The target is a glutaredoxin domain-containing protein from Tissierellia.

Target sequence: MISKKVVFGSKLCPDCIVMKNELDKRNIKYLYLDITENLANLKKFLKFRENRAFDFAKENGSIGIPAMVINDGEKIIFSIEEFDKLNK

Starting nanobody, numbered sequentially along the chain: QVQLVESGGGVVQTGDSLMLSCTVSGHTFISYYMGWFRQTPRKQREFVAAIHSVVDYTIYGNSVKGRFTVSRDNAKNMVYLRMNSLKPEDTAVYFCAVNRGYSDLVPREKLYKYWGQGTQVTVSS

All structures and binding effects here are predictions from computer models of the interface, not measurements.

## Design 1: CDR1 and CDR3

In the binder, F29 grazes target E81, S103 hydrogen-bonds to target D15, and L111 has no steady contact. Would the F29I, S103M, L111F variant bind the target better or worse than the starting design?

Prediction: Much better, and all three mutations are carried forward. I29 packs against target E81 and F111 against target N60. M103 lies against target C13 and P14 and bonds to D15 through its backbone, while binder Y33 also engages D15. The added nonpolar contact probably helps, though no single mutation can be credited.

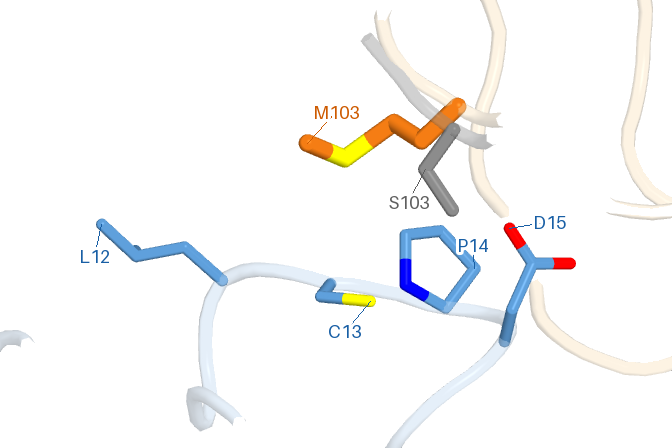
S103M beside target C13, P14 and D15, with the old side chain gray, the new one orange and target residues blue. These views use one predicted model apiece and draw its polar contacts as dashes; the description keeps to bonds found in a majority of the models.

## Design 2: positions 30 and 101

Binder I30 rests on target V18 and E22, with a backbone hydrogen bond to E81. Binder G101 skims target D15. Do I30L and G101D improve on the best design so far?

Prediction: No, they are a step backward. L30 keeps the same contacts, but D101 finds no partner, and the binder loses its Y33 contacts with target D15 and its M103 contact with C13. A new carboxylate near D15 may be repelled.

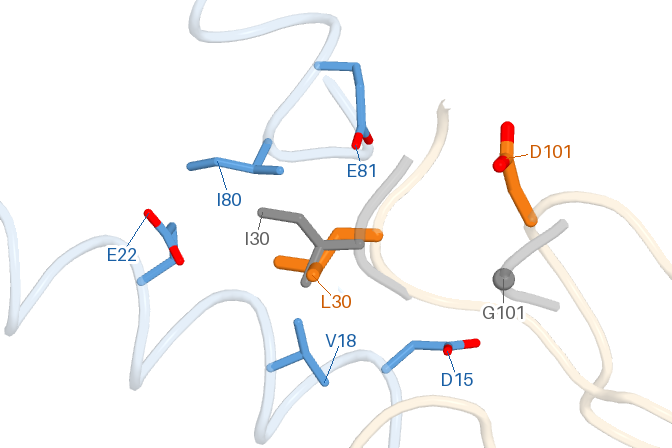
I30L and G101D with target D15, V18, E22 and E81.

## Design 3: CDR2 and CDR3

Binder V54 touches target V18, binder Y57 touches target P14, and binder R108 hydrogen-bonds to the backbone of target N60. What do V54P, Y57I and R108L do to binding?

Prediction: They impair it severely, and the model cannot place the binder reliably. Proline may distort CDR2, isoleucine lacks a ring to lay against P14, and leucine cannot replace arginine's hydrogen bond.

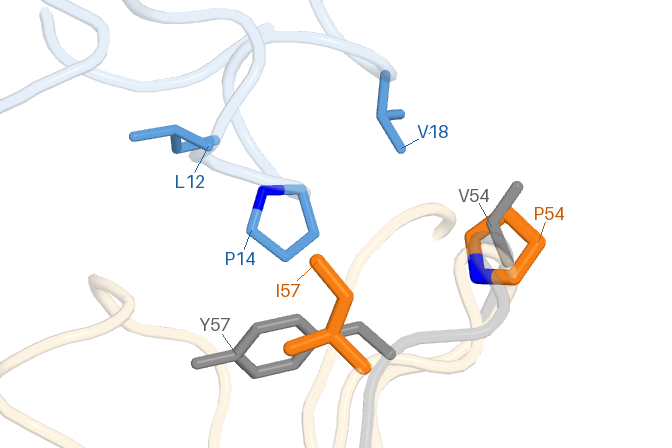
Y57I and V54P near target P14 and V18.

## Design 4: positions 52, 100 and 102

Binder H52 contacts target P14 and hydrogen-bonds to D15. Binder R100 brushes target S79, and binder Y102 packs against target F56. What do H52Y, R100H and Y102R do to affinity?

Prediction: They lower it sharply. Y52 adds target V18 to its contacts and R102 adds target F78, while H100 has none. However, binder I30 and S31 lose their hydrogen bonds to target E81 and D15. The bulkier Y52 may be nudging CDR1 out of place.

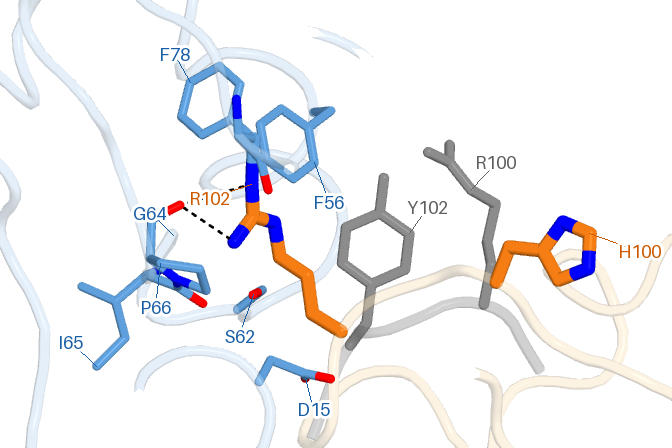
Y102R and R100H with target D15, F56 and F78.

## Design 5: within CDR3

Binder G101 lies at the edge of target D15, and binder F111 leans on target N60. How does the G101Y, F111L variant stack up against the best design so far?

Prediction: Far behind it. Y101 only grazes D15, and L111 hardly reaches N60. Losing the ring at 111 may matter, but these small contact changes do not explain so large a drop.

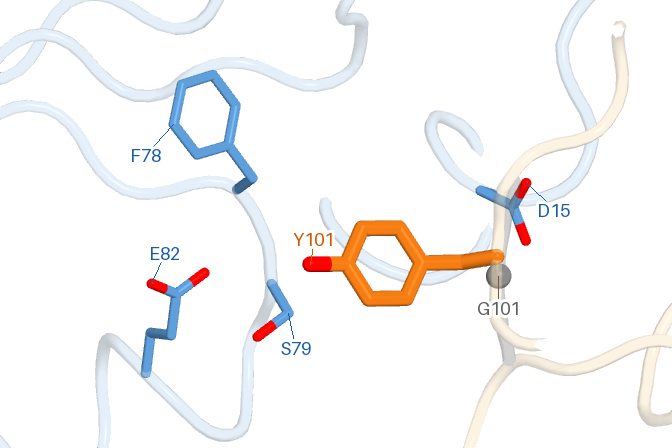
G101Y near target D15, F78, S79 and E82.

## Design 6: positions 55, 104 and 111

Binder V55 covers target P14 and I17. Binder D104 hydrogen-bonds to target S62 and the I63 backbone, and binder F111 meets target N60. Would the V55A, D104P, F111G variant bind better or worse than the best design so far?

Prediction: Much worse, with no dependable bound arrangement. Two mutations strip away nonpolar surface, and proline removes the carboxylate that holds the target loop. Any of these could be responsible.

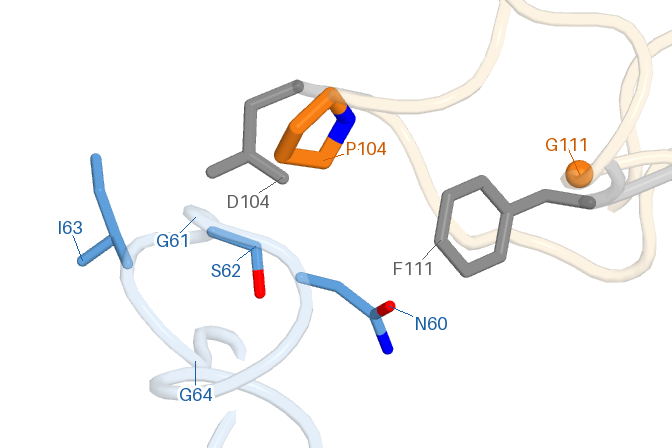
D104P and F111G beside target N60, S62 and I63.

## Design 7: within CDR1

Binder I29 packs against target E81, while binder Y33 both touches and hydrogen-bonds to target D15. Are I29V and Y33H an improvement?

Prediction: No, they are a large step backward, and the binder's placement becomes uncertain. Both side chains are shorter, and histidine may fail to reach D15 as the tyrosine hydroxyl does.

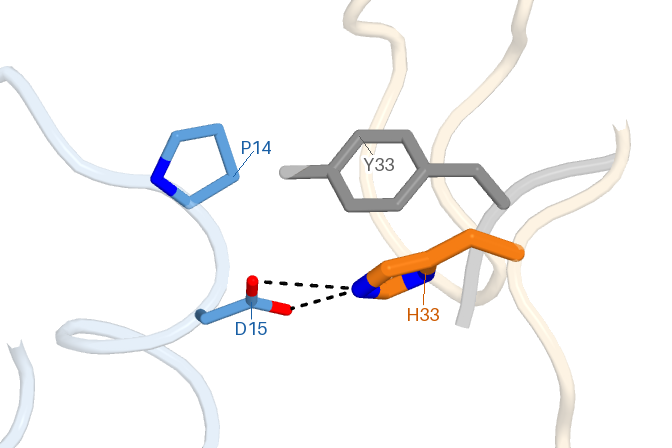
Y33H next to target P14 and D15.

## Design 8: positions 29 and 101

Binder I29 sits against target E81, and binder G101 has only a glancing contact with target D15. What do I29F and G101L do to binding?

Prediction: They impair it. F29 and L101 only skim those residues. Binder R100 and Y102 pick up contacts, but the hydrogen bonds from binder M103 to target D15 and binder K110 to target N60 disappear. The extra bulk may shift the loops.

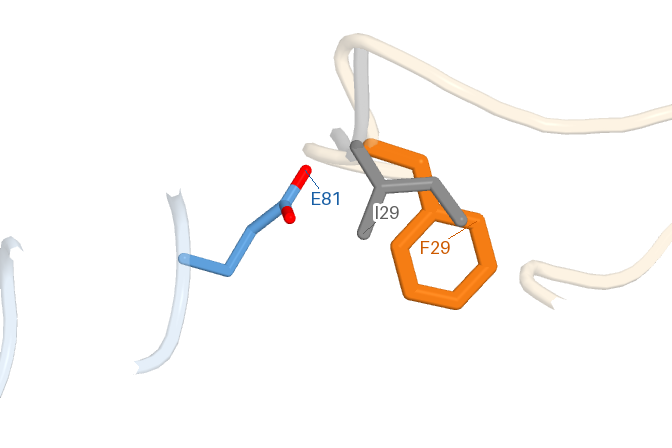
I29F beside target E81.

## Design 9: positions 29, 30 and 105

Binder I29 contacts target E81, binder I30 covers target V18 and E22, and binder L105 rests on target N60 and S62. What happens to affinity with I29R, I30N and L105N?

Prediction: It falls steeply. R29 forms no salt bridge with E81, N30 leaves V18 and E22 for target I80, and N105 trades its packing for a hydrogen bond to S62. Binder M103 also loses its bond to target D15. Polar side chains seem poor substitutes for the packing at 30 and 105.

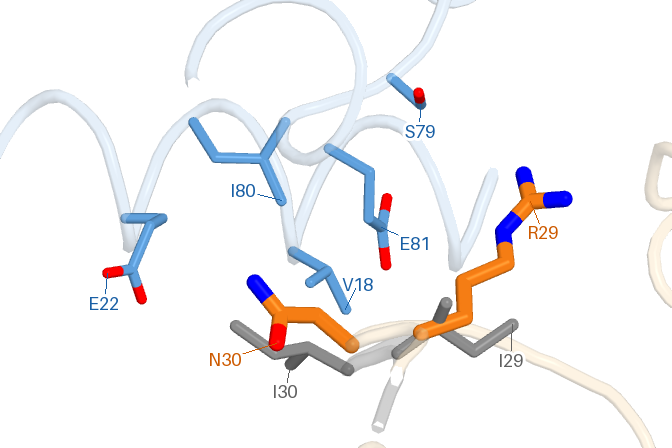
I30N and I29R with target V18, E22, I80 and E81.

## Design 10: positions 31, 33 and 102

Binder S31 and Y33 both hydrogen-bond to target D15, and S31 also touches target V18. Binder Y102 meets target F56. Where do S31H, Y33V and Y102F stand against the best design so far?

Prediction: Far behind, without a trustworthy model of the complex. Removing both hydroxyls that serve D15 is a likelier cause than the conservative change at 102.

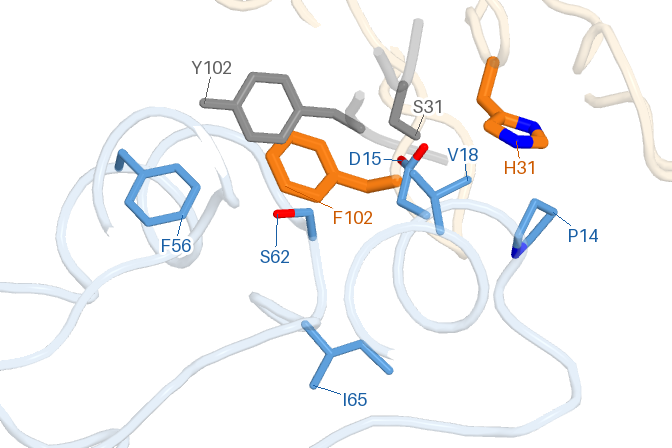
Y102F and S31H with target D15, V18 and F56.

## Design 11: positions 29 and 102

Binder I29 packs against target E81, and binder Y102 against target F56. Would the I29N, Y102G variant bind better or worse than the best design so far?

Prediction: Better, and both mutations are carried forward. N29 still meets E81, G102 only brushes target D15, and binder D104 loses its hydrogen bond to target S62. The contacts do not explain the gain. Asparagine may suit its charged neighbor, or glycine may let CDR3 relax.

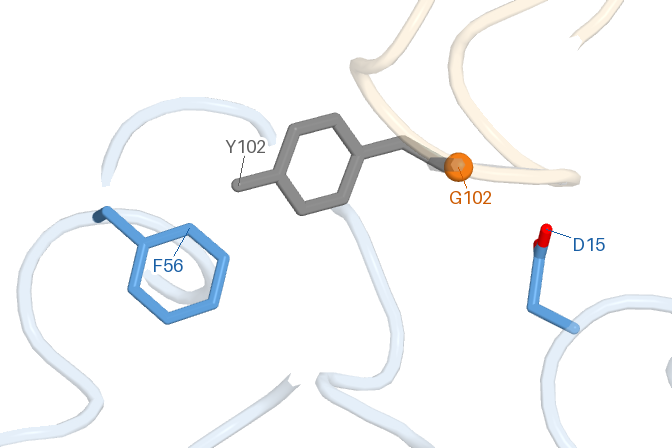
Y102G near target D15 and F56.

## Design 12: along CDR3

Binder G101, P107 and K113 now make no lasting contact with the target. Do G101Y, P107T and K113E improve on the best design so far?

Prediction: Yes, and all three are kept. Y101 packs against target F56, joined by binder L105 and F111, while T107 and E113 stay out of contact. This nonpolar cluster plausibly explains the gain. G101Y also appeared in design 5, but here F111 is retained and the removal of Y102 may have made room.

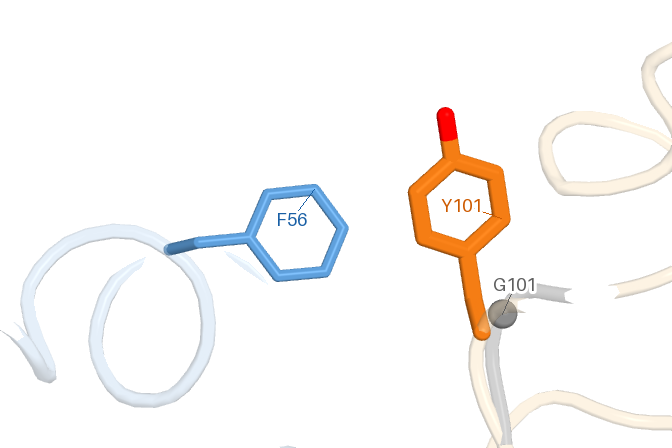
G101Y beside target F56.

## Design 13: across the CDRs

Binder S31 contacts target D15 and V18, and binder Y57 lies on target P14. Binder D104 touches target S62 and hydrogen-bonds to the I63 backbone. What do S31G, Y57Q and D104E do to binding?

Prediction: They impair it badly, leaving no reliable placement. A hydroxyl and an aromatic ring are lost, and glutamate may be too long to fit where aspartate does.

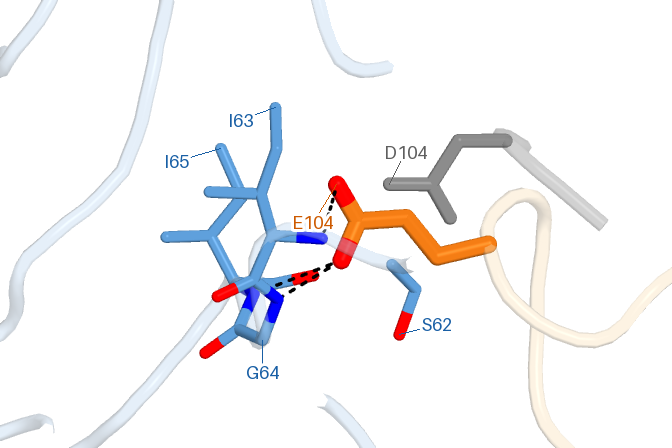
D104E next to target S62, I63 and G64.

## Design 14: positions 29, 56 and 101

Binder N29 meets target E81, binder D56 has no steady partner, and binder Y101 rests on target F56. What do N29F, D56P and Y101G do to affinity?

Prediction: They lower it. F29 hardly touches E81, P56 and G101 make no steady contact, and binder I30 slips off target V18. The lost packing probably outweighs small gains by binder Y33 and H52.

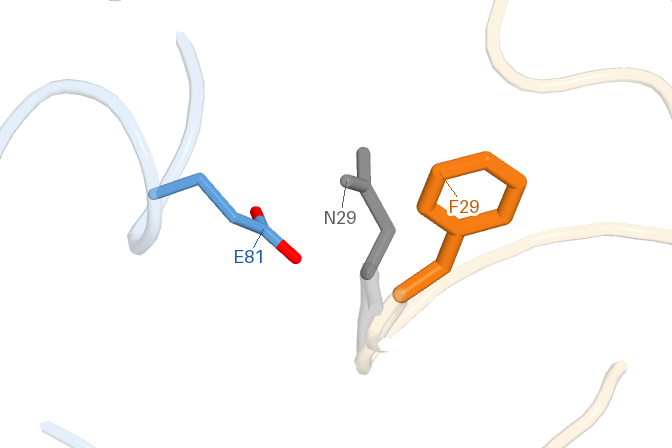
N29F beside target E81.

## Design 15: positions 29, 33 and 105

Binder N29 touches target E81, binder Y33 hydrogen-bonds to target D15, and binder L105 packs against target F56 and S62. How do N29R, Y33F and L105E compare with the best design so far?

Prediction: They fall behind it. R29 only grazes E81, and F33 moves to target P14 while binder H52 bonds to D15. E105 loses contact, and binder Y101 leaves F56 for target S79 and E82. A charge at 105 likely disrupts the nonpolar cluster.

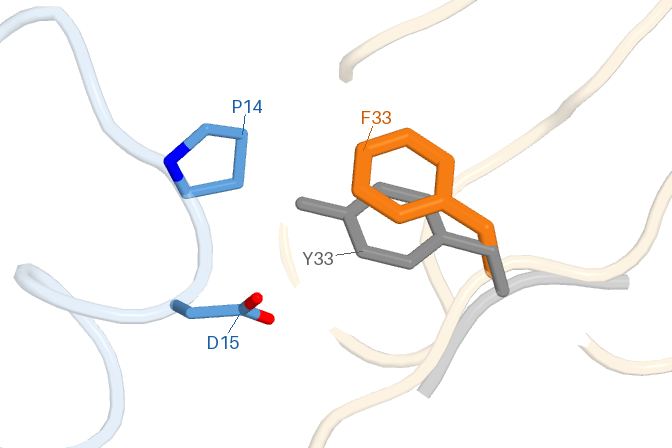
Y33F next to target P14 and D15.

## Design 16: CDR1 and CDR2

Binder T28 brushes target E81, binder Y33 engages target D15, and binder Y57 covers target P14. Would the T28S, Y33T, Y57R variant bind better or worse than the best design so far?

Prediction: Much worse, and the model settles on no convincing complex. Threonine's hydroxyl probably falls short of D15, and arginine may cover P14 less well than a ring.

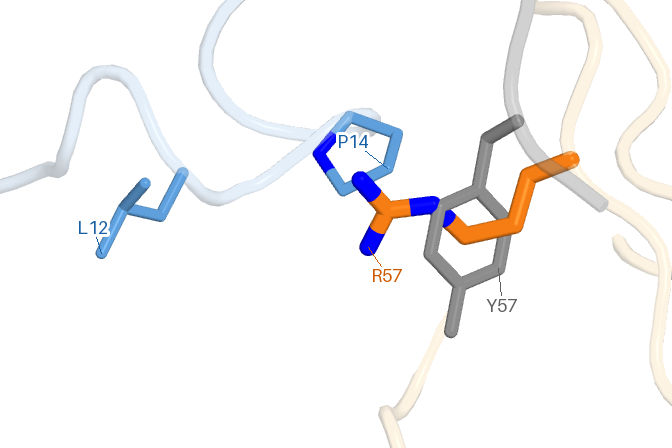
Y57R near target L12 and P14.

## Design 17: positions 52, 57 and 103

Binder H52, Y57 and M103 all pack against target P14, and M103 also contacts target C13 and D15. Are H52E, Y57I and M103V an improvement?

Prediction: No, they are a major setback, with the bound position left uncertain. All three alter the enclosure around P14, and E52 would probably bring a negative charge close to D15.

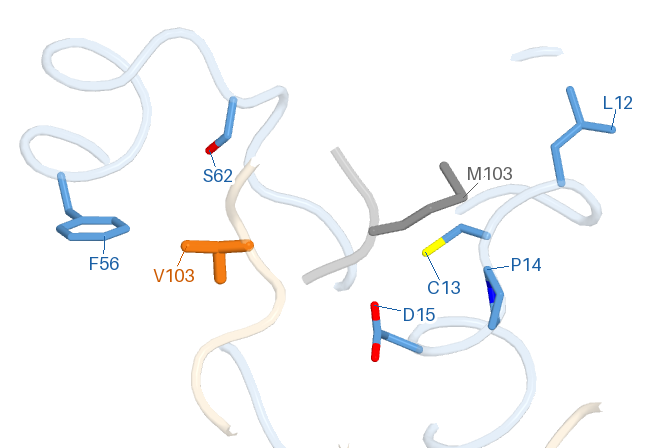
M103V laid onto the earlier design's pose, with target C13, P14 and D15.

## What the predictions favor

The best overall is design 12, predicted to bind far better than the start, with a confidently modelled interface. Its net mutations are F29N, G101Y, Y102G, S103M, P107T, L111F and K113E.

Final sequence: QVQLVESGGGVVQTGDSLMLSCTVSGHTNISYYMGWFRQTPRKQREFVAAIHSVVDYTIYGNSVKGRFTVSRDNAKNMVYLRMNSLKPEDTAVYFCAVNRYGMDLVTREKFYEYWGQGTQVTVSS

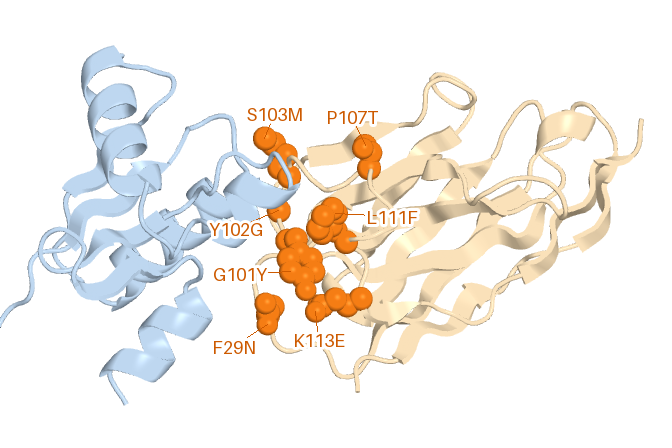
The whole final complex, with the target pale blue, the binder pale orange and the side chains that differ from the start as orange spheres.

Mutations always came in groups, so preferences at single positions are inferences.

On the target helix from P14 to E22, the predictions favor nonpolar cover with well-placed hydrogen bonds. Binder H52, V55, Y57 and M103 surround P14, binder I30 and V54 cover V18, and the hydroxyls of binder S31 and Y33 serve D15. At target E81, they favor the backbone bond from binder I30 and a mid-sized neighbor such as N29 over phenylalanine or arginine.

Around target F56, they favor aromatic and aliphatic side chains, namely binder Y101, L105 and F111, with glycine at 102. Binder D104 and R108 supply hydrogen bonds to the backbone of target I63 and N60.

The predictions discourage acidic groups near target D15, polar residues at binder positions 30 and 105, and smaller side chains at 111. Every design that replaces binder Y57 or D104, or puts a smaller residue than phenylalanine at 33, loses a reliable modelled placement.